Target: the anti-sigma-factor antagonist from unclassified Candidatus Kentron, possibly a single domain of it: MTEPASMAELQAMGKGKFSLSGELTFTSVASLWRKGEYPFPNTNRVALDLSEVIHSDSAGLALMVEWLRQSKTRDAIIEIHNIPKQMLSLARTAGIDFLLEMPEPKSQE

Starting minibinder: MTLQELVKELKELVKDGSYEAVLSTLVDLVEKLKNLGLKNYEEIIEELAEGLKEIKEIEDPEEKKELIELMVRFVTVIVEKIENQ

Structure prediction before any mutation:
């Protein structure tokens, strides 16, 4: 309770769906980043929902970029949903927002 | 040193296990990025600087090591984007 900024959780929701929650800081990402291991099952498609992320800094963005990199080596797709506005703003500023979004031409908003 | 030379040095230092030197080099790299006047990158550069401060305060050496490696990979992506835009 007195150390809330260090808590984040990745929860499997079934059928390739995952929810990420809490605060994404370098402290909390350490528990999710278990020696760089890819936490998702061997499936072709993962849906990752960030709607329960209450705070994210560059650590959250760094983690997303790394998980996306690892998914490519496994021929898997991670669809990231409900990206926090701060995370997306940082990605757009650095010109790497395309890494977080699905390719066009679908009507994605 | 150029941005690319700093990134190469970071990777070598990680392989050597010299994580305090990695942190020092990351600080140098972030300062170099600030001095380039990259207005479009100002926010992410500030976030990198704050992240480095946070990593320095981590007490668990294994967690600190893992996060330094994540930061090196992330900074590598940012530098590559800057160099290739």
């Amino acid at each position: 309770m007195t150390e809330p900024a260090s808590m984040a959780e990745l929860q499997a929701m079934g059928k390739g769906k995952f929810s990420l929650s809490g605060e994404l800081t370098f402290t909390s990402v350490a528990s999710l980043w278990r020696k760089g291991e890819y936490p998702f099952p061997n499936t072709n498609r993962v849906a990752l929902d960030l709607s329960e992320v209450i705070h994210s800094d560059s650590a959250g963005l760094a983690l997303m970029v790394e998980w996306l990199r690892q998914s490519k080596t496994r021929d898997a797709i991670i669809e990231i949903h409900n990206i926090p506005k701060q995370m997306l703003s940082l990605a757009r500023t650095a010109g790497i927002d395309f890494l977080l979004e699905m390719p066009e031409p679908k009507s994605q908003e | 040193m150029t941005l690319q030379e700093l990134v190469k040095e970071l990777k070598e230092l990680v392989k050597d296990g010299s994580y305090e030197a990695v942190l020092s080099t990351l600080v140098d790299l972030v300062e170099k990025l600030k001095n380039l006047g990259l207005k479009n990158y100002e926010e992410i550069i500030e976030e990198l600087a704050e992240g480095l401060k946070e990593i320095k305060e981590i007490e668990d050496p294994e967690e600190k090591k893992e996060l330094i490696e994540l930061m090196v990979r992330f900074v590598t992506v940012i530098v590559e984007k800057i160099e290739n835009q």

Every structure and binding outcome here was predicted, and nothing was measured.

## Step 1: E43M and L67F

Binder E43 lay against target L90, and binder L67 against target F26, V29 and A30. Predicted affinity after the two mutations was greatly reduced. The variant could not be placed reliably on the target. A rigid ring at 67 may have crowded the interface, but the mutations were not tested separately.

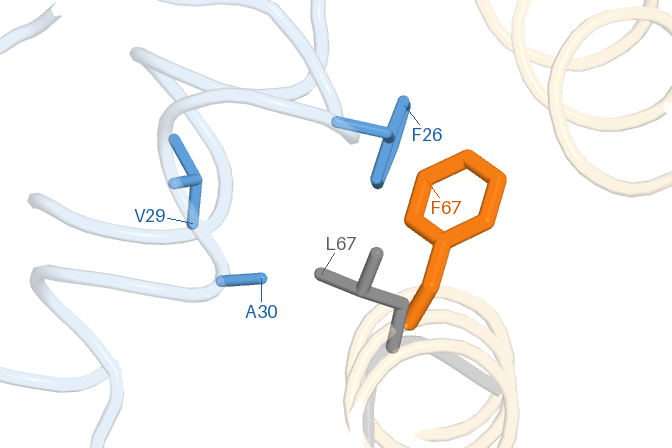
L67F overlaid on the earlier pose near target F26, V29 and A30, with the old side chain gray, the new one orange and target residues blue. These views use one predicted model apiece and draw its polar contacts as dashes; only those that persist from model to model count as bonds in the text.

## Step 2: E47L and E63M

Binder E47 hydrogen-bonded to target S58, touched L90 and sat near the like-charged D57; binder E63 touched target A30. With both mutations applied, binding was predicted to weaken. L47 rested on target D57 and L90 and kept a backbone hydrogen bond to S58, while M63 still met A30. Leucine's side chain cannot hydrogen-bond, a possible cost, though E63M may also have contributed.

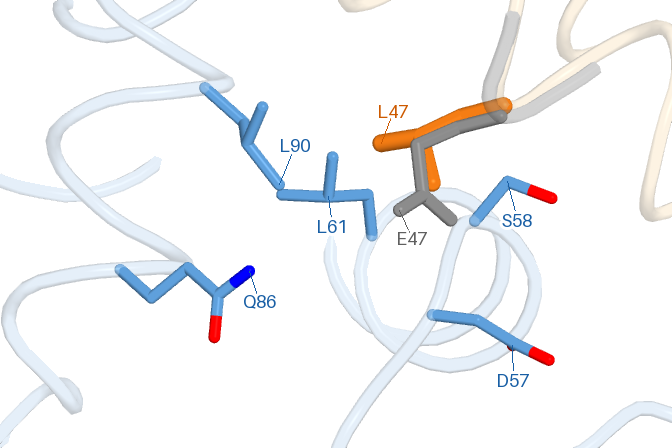
E47L with target D57, S58, L61, Q86 and L90.

## Step 3: G51F and F74M

Binder G51 grazed target F26, and binder F74 sat on target L61 and A62. The modelled effect on binding was strongly negative, and no dependable complex emerged. A ring replacing glycine could have clashed, or flexible methionine could have covered the hydrophobic patch less well than phenylalanine.

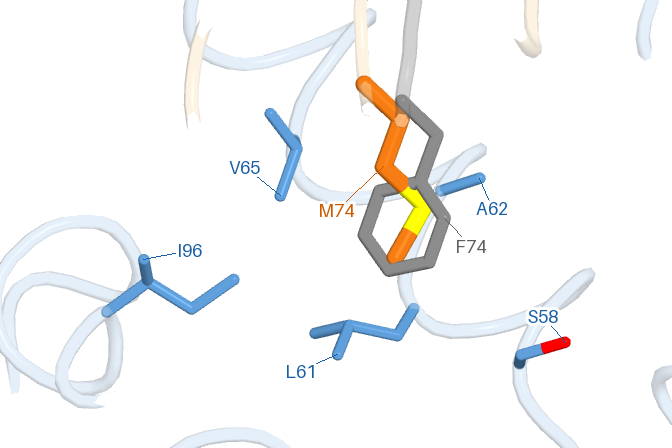
F74M with target S58, L61, A62, V65 and I96.

## Step 4: E47H and L70D

Binder E47 hydrogen-bonded to target S58 near D57, and binder L70 lay against target W33, A62 and E66. Against the best design so far, the variant lost heavily on predicted affinity. Its position on the target was uncertain. Aspartate plausibly suited neither the nonpolar surface nor the nearby acid, although histidine's share is unknown.

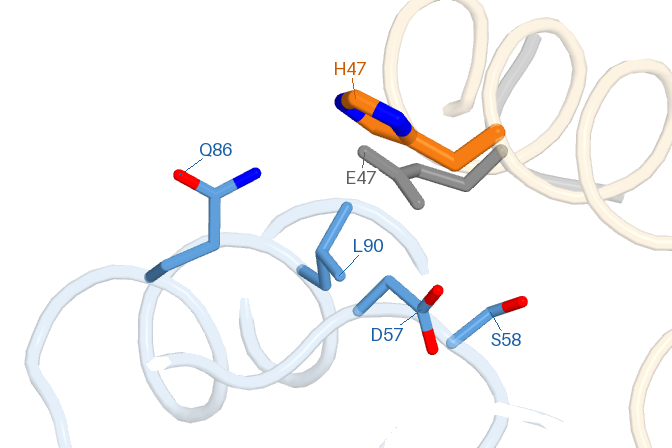
E47H overlaid on the earlier pose, with target D57, S58, Q86 and L90.

## Step 5: E54M

Binder E54 touched target F26, hydrogen-bonded to its backbone and lay near the acidic D57. The variant was predicted to associate about as readily as the best design so far and was not kept. M54 contacted target T27 instead. Relief from charge repulsion may have offset the lost hydrogen bond.

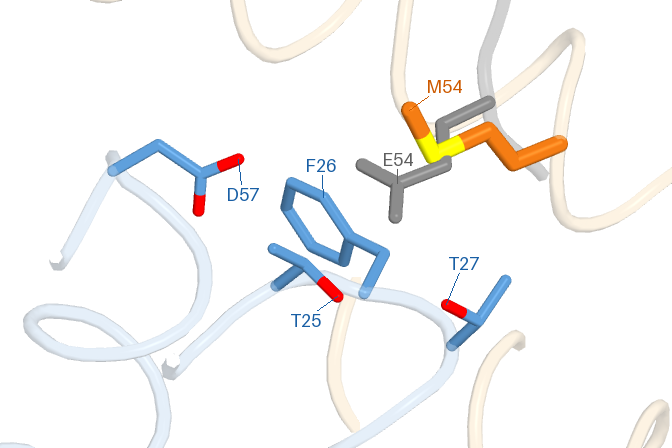
E54M with target T25, F26, T27 and D57.

## Step 6: E47Q and L67A

Binder E47 met target S58 and L90 beside D57, while binder L67 covered target F26, V29 and A30. Computed affinity after these mutations improved, and both were carried forward. Q47 touched only target L90, and A67 only F26. Glutamine keeps glutamate's shape without its charge, which may have eased repulsion from D57, but neither mutation can be credited alone.

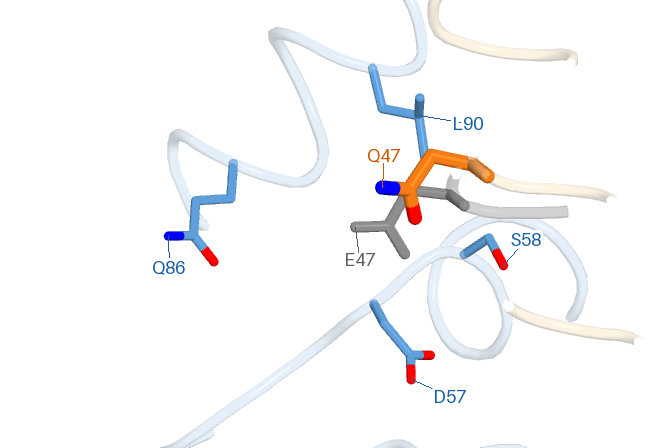
E47Q with target D57, S58, Q86 and L90.

## Step 7: M71W and I78Y

Binder M71 rested on target F26, and binder I78 brushed target A94 and I96. With both mutations applied, expected binding fell sharply. No trustworthy binding mode was found. Either large aromatic may have needed more room than the interface offered.

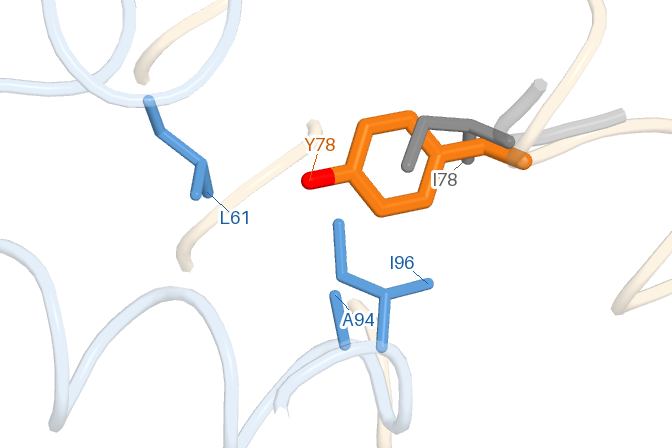
I78Y with target L61, A94 and I96.

## Step 8: E66R and L70Q

Binder E66 touched target A30 and R34 and hydrogen-bonded to the K35 backbone; binder L70 contacted target W33 and A62. The predicted effect on binding was negative. R66 met target W33 and formed a salt bridge with E37, while Q70 kept leucine's partners and added a hydrogen bond to the A62 backbone. These polar gains may not have repaid the cost of burying an amide in place of leucine, though arginine could also have hurt.

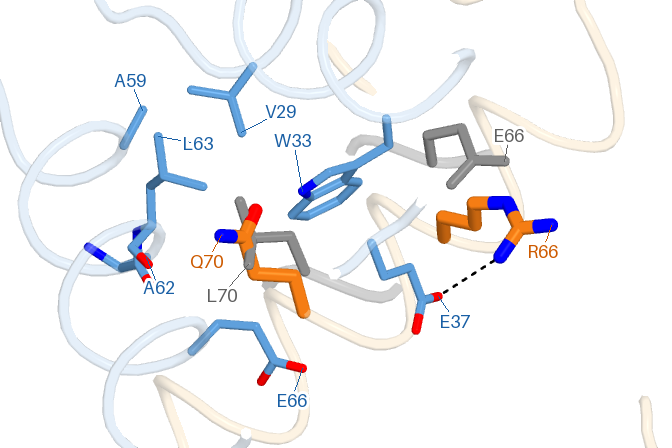
L70Q and E66R with target V29, W33, E37, A59, A62, L63 and E66.

## Step 9: G51V

Binder G51 made only glancing contact with target F26. Against the best design so far, the variant lost by a wide margin on modelled affinity, with no reliable docked arrangement. Together with step 3, this suggested that the binder's third helix approached the target too closely here to accept a bulky side chain.

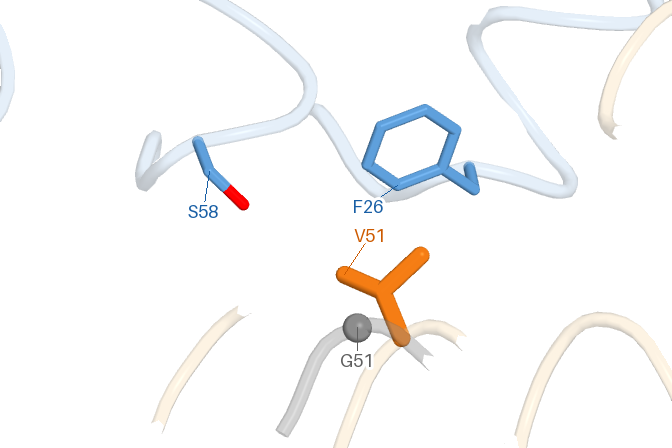
G51V with target F26 and S58.

## Step 10: E66D and A67Y

Binder E66 contacted target A30, R34 and the K35 backbone, and binder A67 touched target F26. The variant was predicted to associate less readily than the best design so far. D66 met target W33, R34 and K35, keeping the hydrogen bond, and Y67 reached F26 and A30. As in step 1, a ring at 67 may have fitted poorly, but it again came with a second mutation.

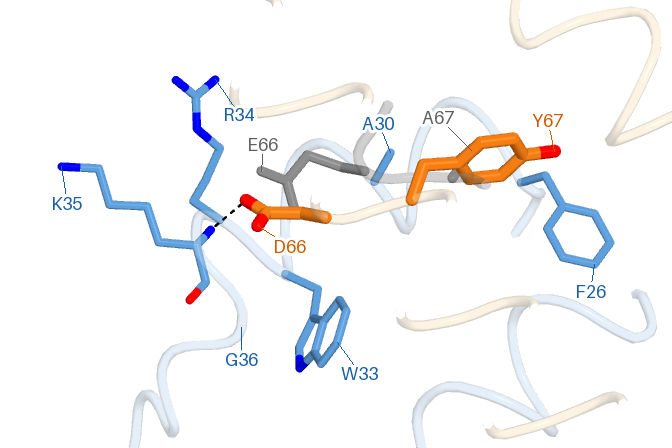
E66D and A67Y with target F26, A30, W33, R34, K35 and G36.

## Step 11: R73F

Binder R73 touched target W33 and formed a salt bridge with target E66. Predicted affinity after R73F was reduced. F73 lay against target V65, E66 and R69. The new packing probably did not make up for the lost charge pair, even with R69 no longer facing a positive side chain.

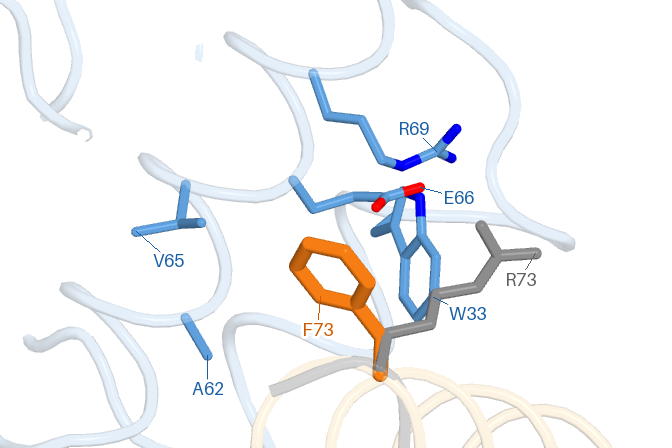
R73F with target W33, A62, V65, E66 and R69.

## Step 12: Y41F and A67I

Binder Y41 only skimmed target A94, and binder A67 touched target F26 alone. With both mutations applied, modelled binding was enhanced, and the variant became the best design so far. F41 settled on target A94, I67 covered F26, V29 and A30, and binder Q47 gained a hydrogen bond to target S58. Fuller hydrophobic packing at either mutated site could explain the gain.

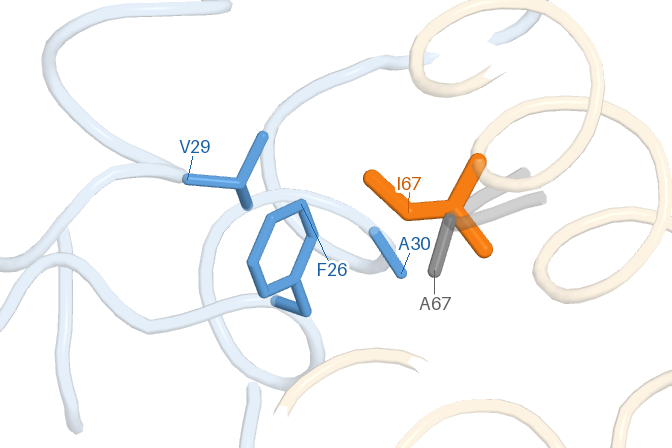
A67I with target F26, V29 and A30.

## Step 13: I67L

Binder I67 sat against target F26, V29 and A30. The computed effect of I67L on binding was negative. Leucine touched the same residues, though binder E54 lost its hydrogen bonds to target F26 and T27. The two side chains are isomers, so isoleucine's branch nearer the backbone presumably fitted this patch better.

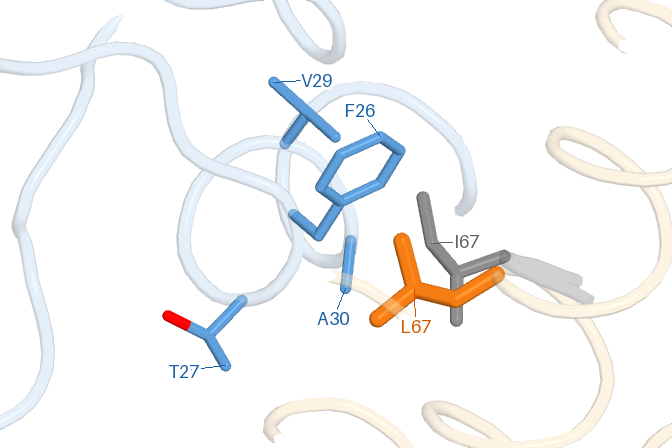
I67L with target F26, T27, V29 and A30.

## Step 14: I58L

Binder I58, in a loop, was in marginal contact with target A30. Against the best design so far, the variant roughly tied on predicted affinity and was not adopted. L58 touched target T27. This peripheral position seemed indifferent to the choice between two similar side chains.

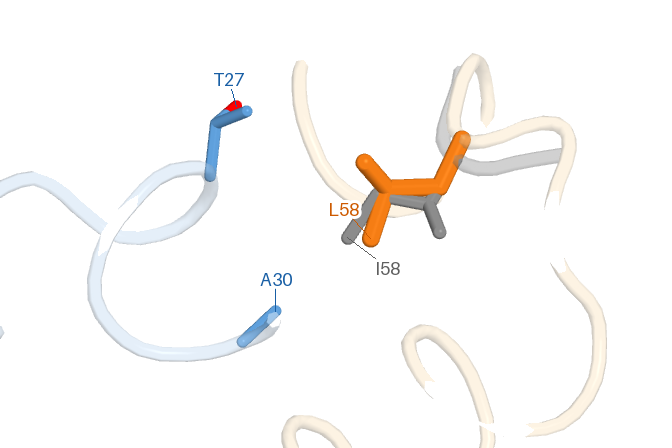
I58L with target T27 and A30.

## Step 15: E66G

Binder E66 lay against target K35. The variant was predicted to associate more readily than the best design so far, and E66G was kept. The G66 backbone hydrogen-bonded to target W33, and binder L48 reached target F26, while binder E54 lost its contacts there. Removing the side chain may have let the fourth helix sit closer to W33, outweighing glycine's usual cost to helix stability.

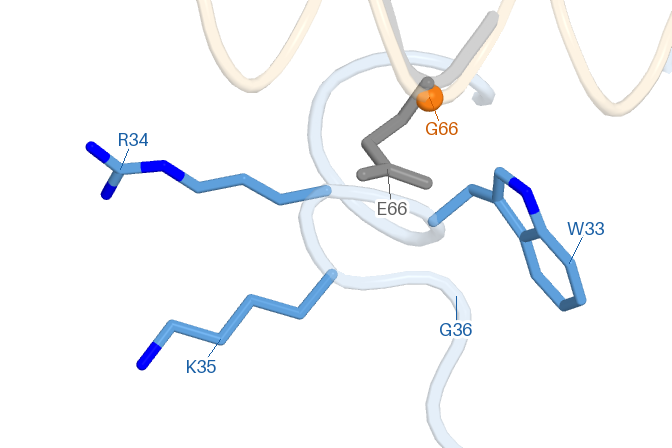
E66G with target W33, R34, K35 and G36.

## Step 16: L70Y

Binder L70 nestled against target W33, A62 and E66. Expected affinity after L70Y was greatly reduced. Y70 contacted target V29, L63 and E66, no longer meeting W33 or A62, and binder G66 lost its hydrogen bond to W33. The ring was probably too large for leucine's site.

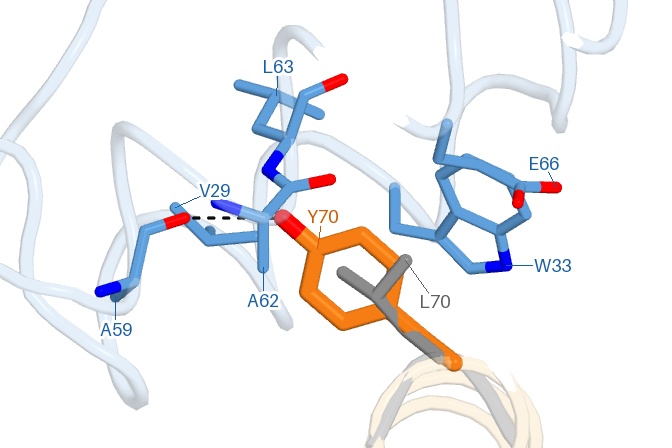
L70Y with target V29, W33, A59, A62, L63 and E66.

## The final design

The best design overall came from step 15 and differed from the start by Y41F, E47Q, E66G and L67I. Its interface was modelled with confidence, and it was predicted to bind far better than the starting design.

Final sequence: MTLQELVKELKELVKDGSYEAVLSTLVDLVEKLKNLGLKNFEEIIEQLAEGLKEIKEIEDPEEKKGIIELMVRFVTVIVEKIENQ

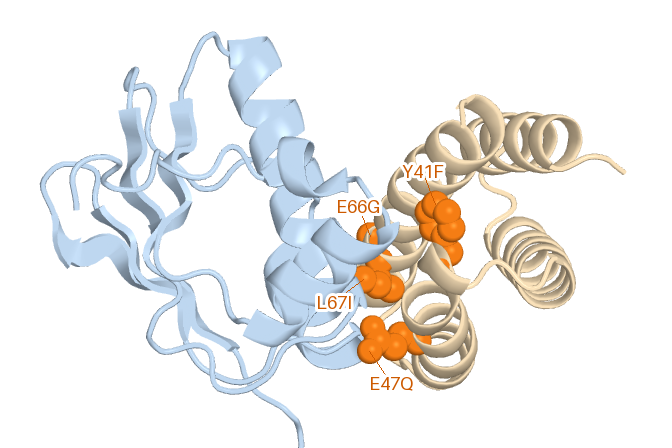
The final complex, with the target pale blue, the binder pale orange and side chains that differ from the start as orange spheres.

The predictions favored closely fitting hydrophobic side chains along the binder's third and fourth helices. Binder F41, E43 and I44 covered target A94 and L90, binder L48 and M71 met target F26, and binder F74 sat on target L61 and A62. The clearest preferences were isoleucine over leucine at binder 67, facing target V29 and A30, leucine at 70 against target W33 and A62, and glycine at 51 and 66.

Among polar contacts, the models favored binder R73 paired with target E66. Neutral Q47, hydrogen-bonded to target S58 beside D57, also appeared suitable, though it was never tested alone. Binder D60 paired with target R34, and binder K81 bonded to the target G95 backbone, but neither was varied. Binder 54 and 58 each tolerated the substitution tried.

The predictions argued against bulk at binder 51, tyrosine at 70 and loss of the salt bridge at 73. Less certainly, since they came in paired mutations, they also disfavored polar residues at 70 and aromatic rings at 67, 71 and 78.